Side-chain recognition of the cyclin-dependent kinases regulatory subunit by a minibinder

The target, the cyclin-dependent kinases regulatory subunit from Euteleosteomorpha: MSKKQIYYSDKYNDEEFEYRHVVLPKELSKLVPSSHLMSEDEWRGLGVQQTSSCALFLTEPHILLFRRPLSKD

The starting minibinder, of 93 residues: QLNLNKYGVPFPWPLDDGGMFLTIRVRGGLIQITAYKDKNSDDYDVTVRPVDPSKKSRLKKRIKKALKLAKPLVKAILKGDEKKAEKIIKKIQ

The two are predicted to dock like this:
Amino acid sequence: MSKKQIYYSDKYNDEEFEYRHVVLPKELSKLVPSSHLMSEDEWRGLGVQQTSSCALFLTEPHILLFRRPLSKD
Amino acid sequence: QLNLNKYGVPFPWPLDDGGMFLTIRVRGGLIQITAYKDKNSDDYDVTVRPVDPSKKSRLKKRIKKALKLAKPLVKAILKGDEKKAEKIIKKIQ
């Protein structure tokens, strides 16, 4: 059984938000609920390491998208 | 490995089935291209959508253009053809 790790993208942004996505291996992606967006406790329980200032806002079955607002002057 | 970050494309992530997930910065926001390789053919099923769903109508033109160019883009990236991938990304942007 091959070992696969959680992949963390570089950060990228648009005009309003800073984003980062996290790619889950198949074994973990099967644990992602289809009924709701995971809470912080839930995605930390999968082993995802992300600051609490970032909020999960979207999932593709094995890709988690996090964002936080950009600071303004 | 290709480094397309300067075009607003974080490192493309290959999918287990031979497809690809990538994000492209365009005017008006960010779009995602997901390519799934059909196990019954050599072709790809391609999905393009906004990263932020609330920007769907703002990004409609870019999404339409990306849909037309996604398959050549995915193939260029898989071949490691950085020049071709860059050219296609600029057409979408």

The target site combines strand residues (Y19, H21, V23, F57, I63, L65, R67), loop residues (Y7, S9, Y12, N13, D14, E15, T59, E60, H62) and the helical K26. All structures and effects described here are a model's predictions, plausible but unverified by experiment.

Each mutant is made from and compared with the reference, the best design so far. The first reference is the starting binder, which the model cannot place reliably. Below, residues belong to the binder unless assigned to the target.

1. D16E, in a loop, is predicted to be beneficial. The binder now takes a defined position, with E16 lying against target K26 and forming a salt bridge to it. The charge is unchanged, so the extra methylene probably supplies useful reach. This mutant becomes the reference.

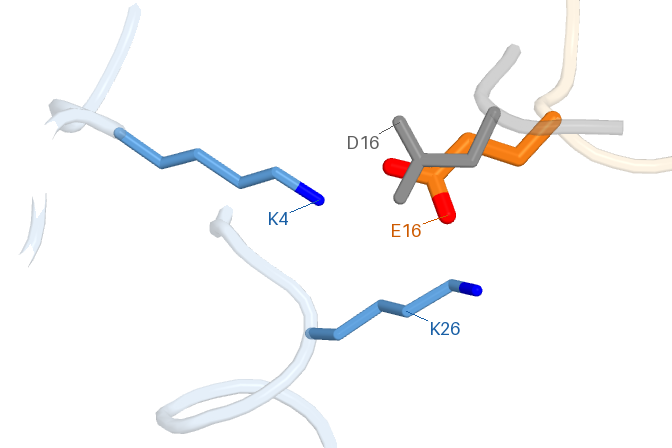
D16E near target K4 and K26, with the old side chain gray, the new one orange and target residues blue. Dashes in these pictures mark polar contacts in a single prediction; the discussion ignores those that don't recur across predictions.

2. L30W, in strand 3, improves predicted binding and is kept. Leucine rests against target Y12, D14 and Y19; tryptophan contacts target Y12 and N13 and hydrogen-bonds to the latter's backbone. The indole, a broad ring with a donor group, may suit this partly aromatic, partly polar loop, although F11 loses contact with target Y7 and V23.

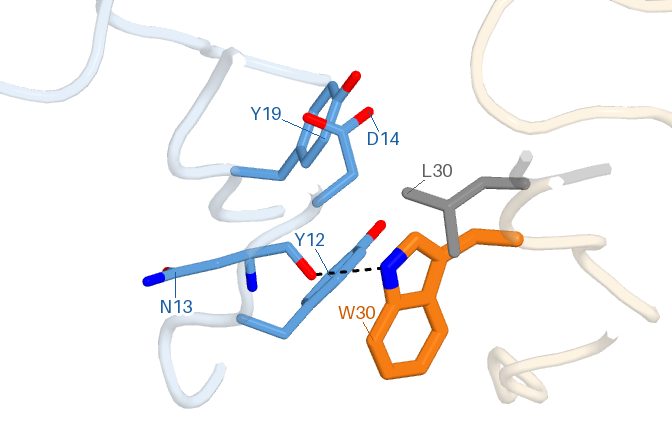
L30W beside target Y12, N13, D14 and Y19.

3. Q32H in strand 3, with V51A in a loop, is inferior by the score. Position 32 exchanges a hydrogen bond to target E60 for one to target Y12, and meets target L65. A51 loses valine's contact with target Y19 and only grazes target F57, L58 and L65. P10 also leaves target Y12. Neither substitution can be blamed separately.

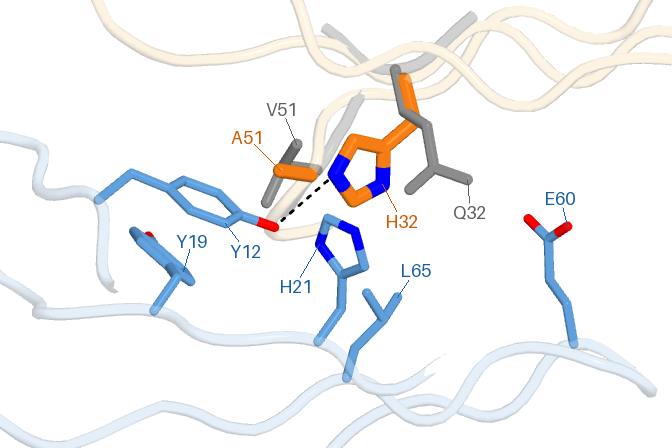
Q32H and V51A among target Y12, Y19, H21, E60 and L65.

4. The loop substitutions V51A and D52E are strongly disfavored by the calculation. In the reference, V51 contacts target Y19, while D52 lies against target F57 and pairs with target R67. The mutant has no reliable placement. Shortening one side chain while lengthening its neighbor may spoil the loop's fit.

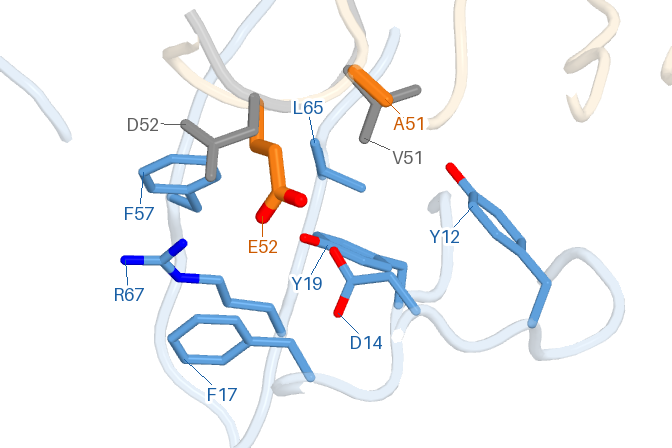
V51A and D52E, overlaid on the reference pose, near target Y19, F57, L65 and R67.

5. With E16N and Q32E, predicted binding is greatly reduced. The first removes a charge that, in this reference, only brushes target P25 and K26. The second turns a hydrogen-bond partner of target E60 into an acid, which could repel it. No dependable complex emerges to support either explanation.

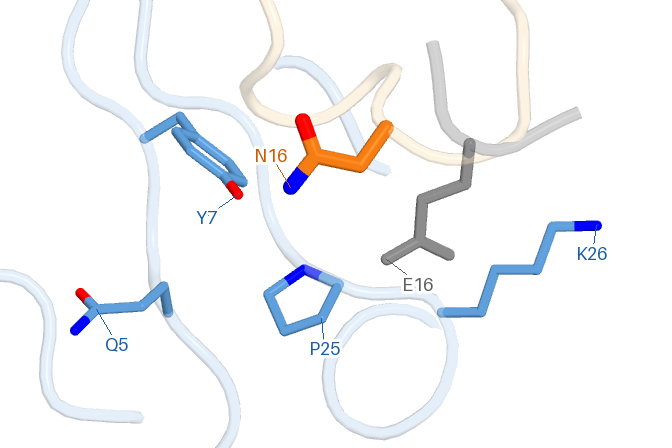
E16N, overlaid on the reference pose, near target Q5, Y7, P25 and K26.

6. Q32S and Y36R, both in strand 3, are together predicted to be deleterious. Q32 hydrogen-bonds to target E60 and Y36 leans on target H62, whereas the mutant's position is uncertain. Serine may be too short to replace glutamine, but its effect cannot be separated from that of arginine.

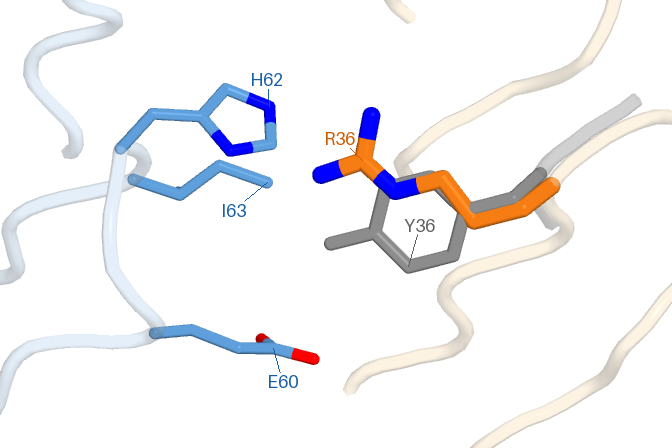
Y36R, overlaid on the reference pose, beside target E60, H62 and I63.

7. Y36K is superior by the score and is carried forward. The ring's contact with target H62 gives way to a salt bridge with target E60, suggesting that lysine complements this acidic loop. Elsewhere, F11 regains target V23 and W13 meets target I63, while D52 slips off target F57. The added nonpolar packing may contribute.

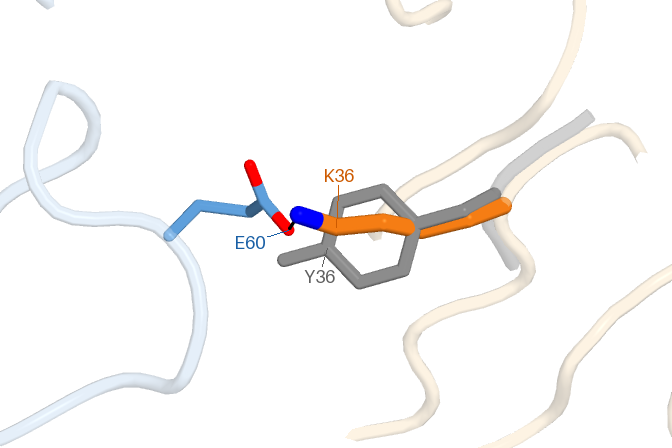
Y36K and target E60, with the previous binder overlaid on the new pose.

8. The calculation strongly disfavors E16D combined with V51A. The reference now has E16 paired with target K26 and V51 against target L65. With both side chains shortened, the model finds no convincing arrangement, perhaps because two separate supports are weakened at once.

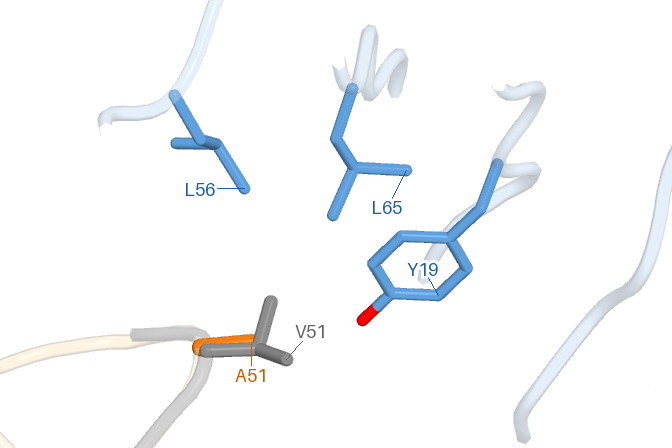
V51A, overlaid on the reference pose, near target Y19, L56 and L65.

9. E16D with T34V, in strand 3, reduces predicted binding. Aspartate loses the salt bridge to target K26, and valine only skims target E60, against which threonine sits. W30 moves its hydrogen bond from target D14 to the backbone of target N13. A new salt bridge from K55 to target D14 apparently does not compensate.

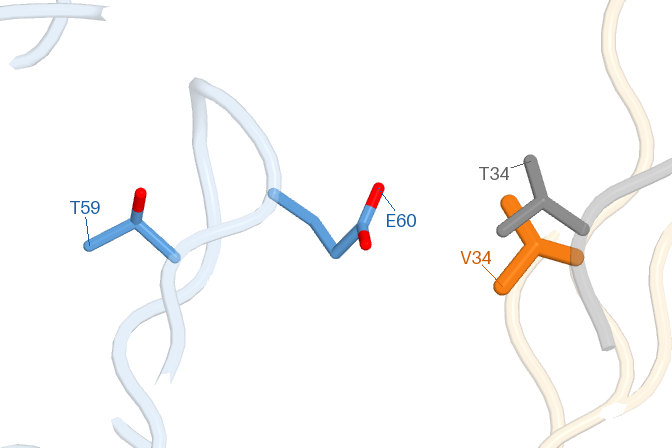
T34V beside target T59 and E60.

10. Q32H alone is disfavored by the calculation. Glutamine makes only glancing contact with target F57, L58 and T59, while histidine settles against target H21 and L65. Although T23 and R49 also gain contacts, W13 leaves target I63, R25 loses its salt bridge to target E15, and W30 switches its hydrogen bond from target D14 to target N13. Closer local packing seems to carry a cost elsewhere.

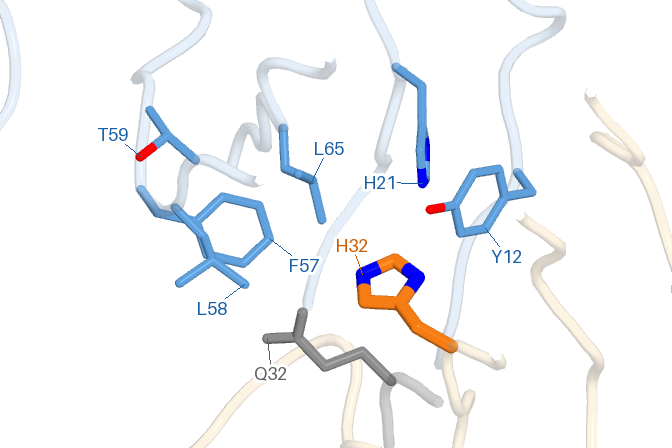
Q32H among target Y12, H21, F57, L58, T59 and L65.

11. Combining E16D with Q32H is predicted to be deleterious. H32 again reaches target L65, but D16 has no lasting partner in place of target K26. W13 separates from target I63, and W30 loses both target Y19 and its bond to target D14. These losses plausibly outweigh the new packing.

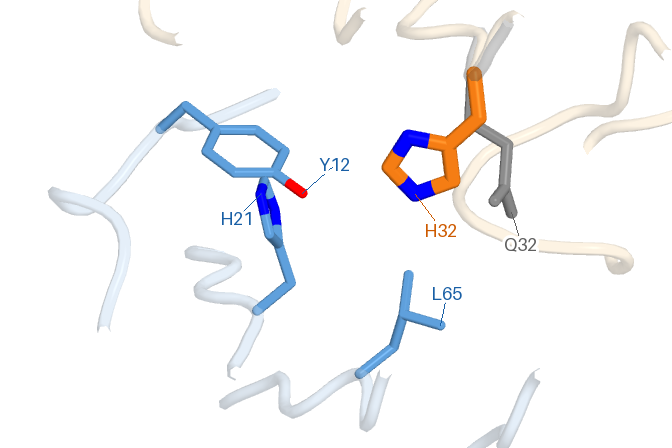
Q32H near target Y12, H21 and L65, with the previous binder overlaid on the new pose.

12. V51A with I89V, in helix 2, is far inferior by the score. Position 51 shifts from target L65 to target L58, while neither residue at 89 steadily touches the target. The R25 and K36 salt bridges disappear, as does the bond from W30 to target D14, suggesting a disturbance well beyond the substituted loop.

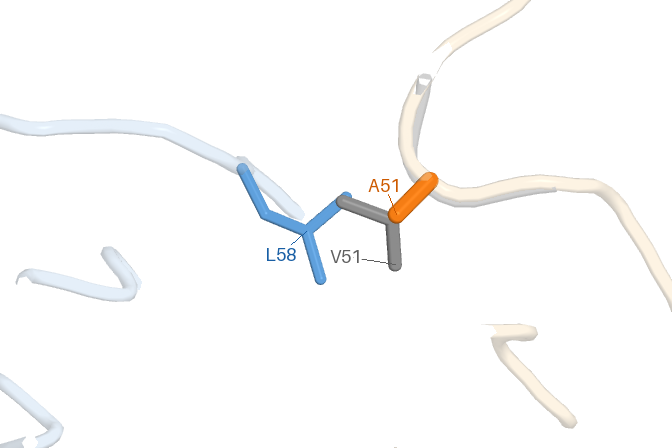
V51A and target L58, with the previous binder overlaid on the new pose.

13. For T34V plus V51A, predicted binding is sharply reduced. V34 preserves threonine's contact with target E60, but A51 gives up target L65 and scarcely reaches target F57. W13, R25 and W30 suffer the same losses as in mutant 10, which may matter more than the contacts gained by T23 and R49.

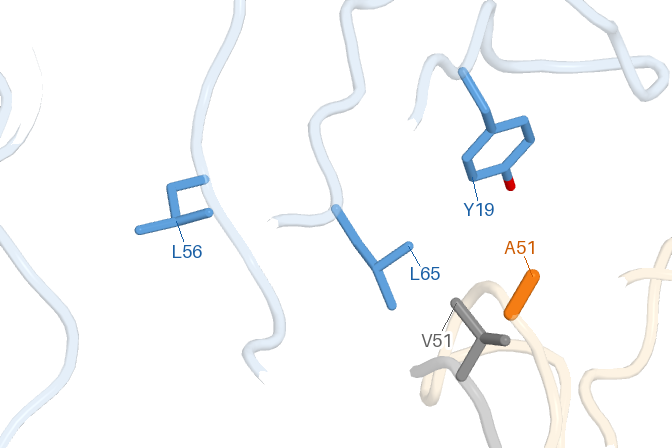
V51A near target Y19, L56 and L65.

14. W30K is predicted to be highly deleterious. Tryptophan lies across target Y12, D14 and Y19 and hydrogen-bonds to the aspartate; with lysine, the binder cannot be placed with confidence. Lysine could in principle pair with that acid, so the patch appears to need ring surface more than opposite charge.

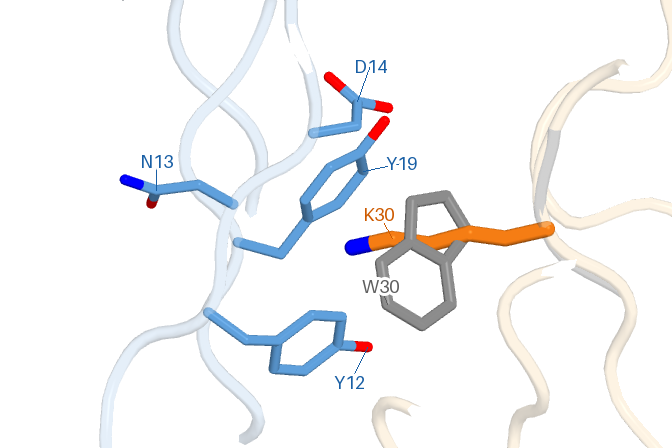
W30K, overlaid on the reference pose, beside target Y12, N13, D14 and Y19.

15. Q32H and V51A together are favored by the calculation, and both enter the reference. H32 replaces glutamine's glancing contacts with packing and a hydrogen bond at target T59. A51 largely withdraws from target L65, while D52 regains target F57.

Since Q32H alone is disfavored in mutant 10, alanine helps in this setting, possibly by letting histidine settle differently. The same pair is also disfavored in mutant 3, which differs only in having Y36, so its value depends on position 36.

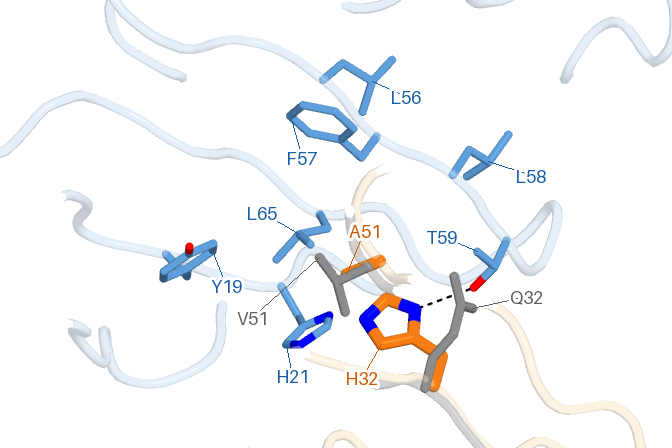
Q32H and V51A among target residues including F57, T59 and L65.

16. P12V in strand 1, with T34V, improves predicted binding, and both are retained. Neither residue at 12 makes a persistent target contact. V34 stays against target E60 without threonine's hydrogen bond, and F21 gains target T59. These contacts do not clearly explain the gain, and neither substitution is tested alone.

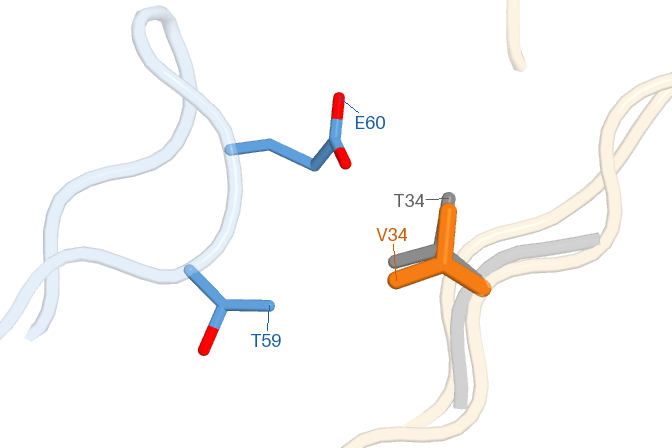
T34V with target T59 and E60.

17. P10A, in a loop, is inferior by the score. Both residues touch target Y12, but other contacts rearrange. W30 leaves target Y19 and trades its bond to target D14 for one to target N13, while H32 bonds to target Y12 instead of target T59. Proline's rigidity may help keep the interface aligned.

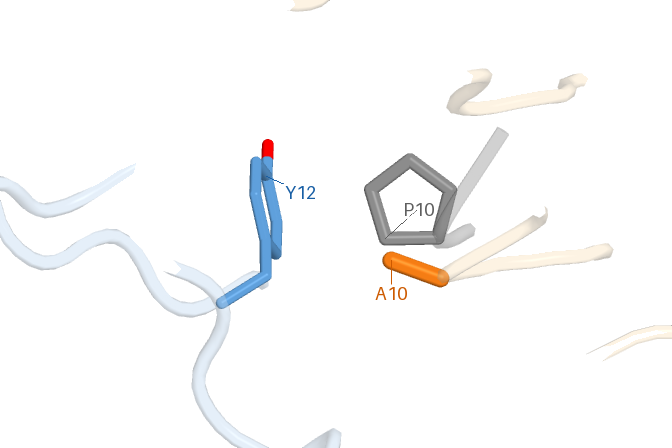
P10A beside target Y12.

18. P10V with F11T, in strand 1, is strongly disfavored by the calculation. V10 keeps target Y12 and adds target D10. Phenylalanine spans target S9, H21, V23 and I63, whereas threonine retains only the histidine, albeit with a hydrogen bond. The binder shifts, F21 leaves target T59 and E60, and E16 approaches the like-charged target E27. Lost aromatic coverage is a plausible cause, though removing proline may contribute.

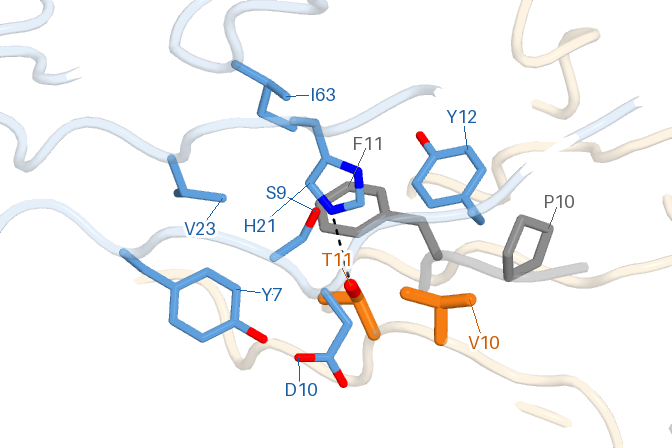
P10V and F11T among target S9, D10, Y12, H21, V23 and I63.

19. P10E with E16Q greatly reduces predicted binding. E10 still contacts target Y12, and Q16 still lies against target K26 but cannot form a salt bridge. W30 and H32 change hydrogen-bond partners as in mutant 17, and D52 leaves target F57. The losses of rigidity and charge pairing may compound each other.

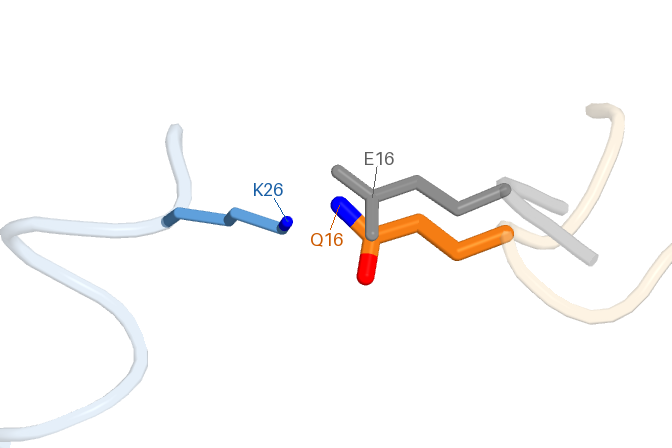
E16Q beside target K26.

The best design overall is mutant 16, far superior to the start by the score and with a confidently predicted interface. It carries P12V, D16E, L30W, Q32H, T34V, Y36K and V51A.

Its sequence: QLNLNKYGVPFVWPLEDGGMFLTIRVRGGWIHIVAKKDKNSDDYDVTVRPADPSKKSRLKKRIKKALKLAKPLVKAILKGDEKKAEKIIKKIQ

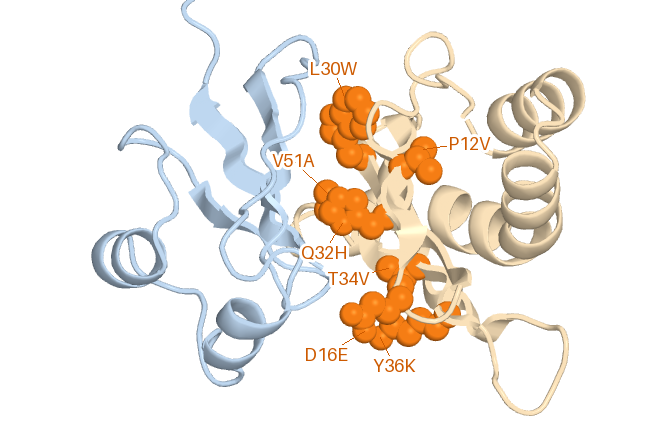
The final complex, with the target pale blue, the binder pale orange and side chains that differ from the start as orange spheres.

The predictions favor a binder that covers this site with aromatic side chains: W30 over target Y12, D14 and Y19, F11 and W13 over target V23 and I63, and F21 over target H21, T59, E60 and I63. Around these lie complementary charges: E16 for target K26, K36 for target E60, R25 for target E15 and D52 for target R67. Single substitutions support tryptophan at 30, glutamate at 16, lysine at 36 and proline at 10; the other assignments rest on modelled contacts or combined changes.

The calculation disfavors replacing W30 or P10, and every tested combination that shortens or neutralizes E16 or removes the F11 ring. Histidine at 32 and the small alanine at 51 are favored only together and alongside K36, and V34 only in the mutant that also carries V12. A new local contact is therefore best judged by whether the surrounding aromatic packing and polar pairs survive it.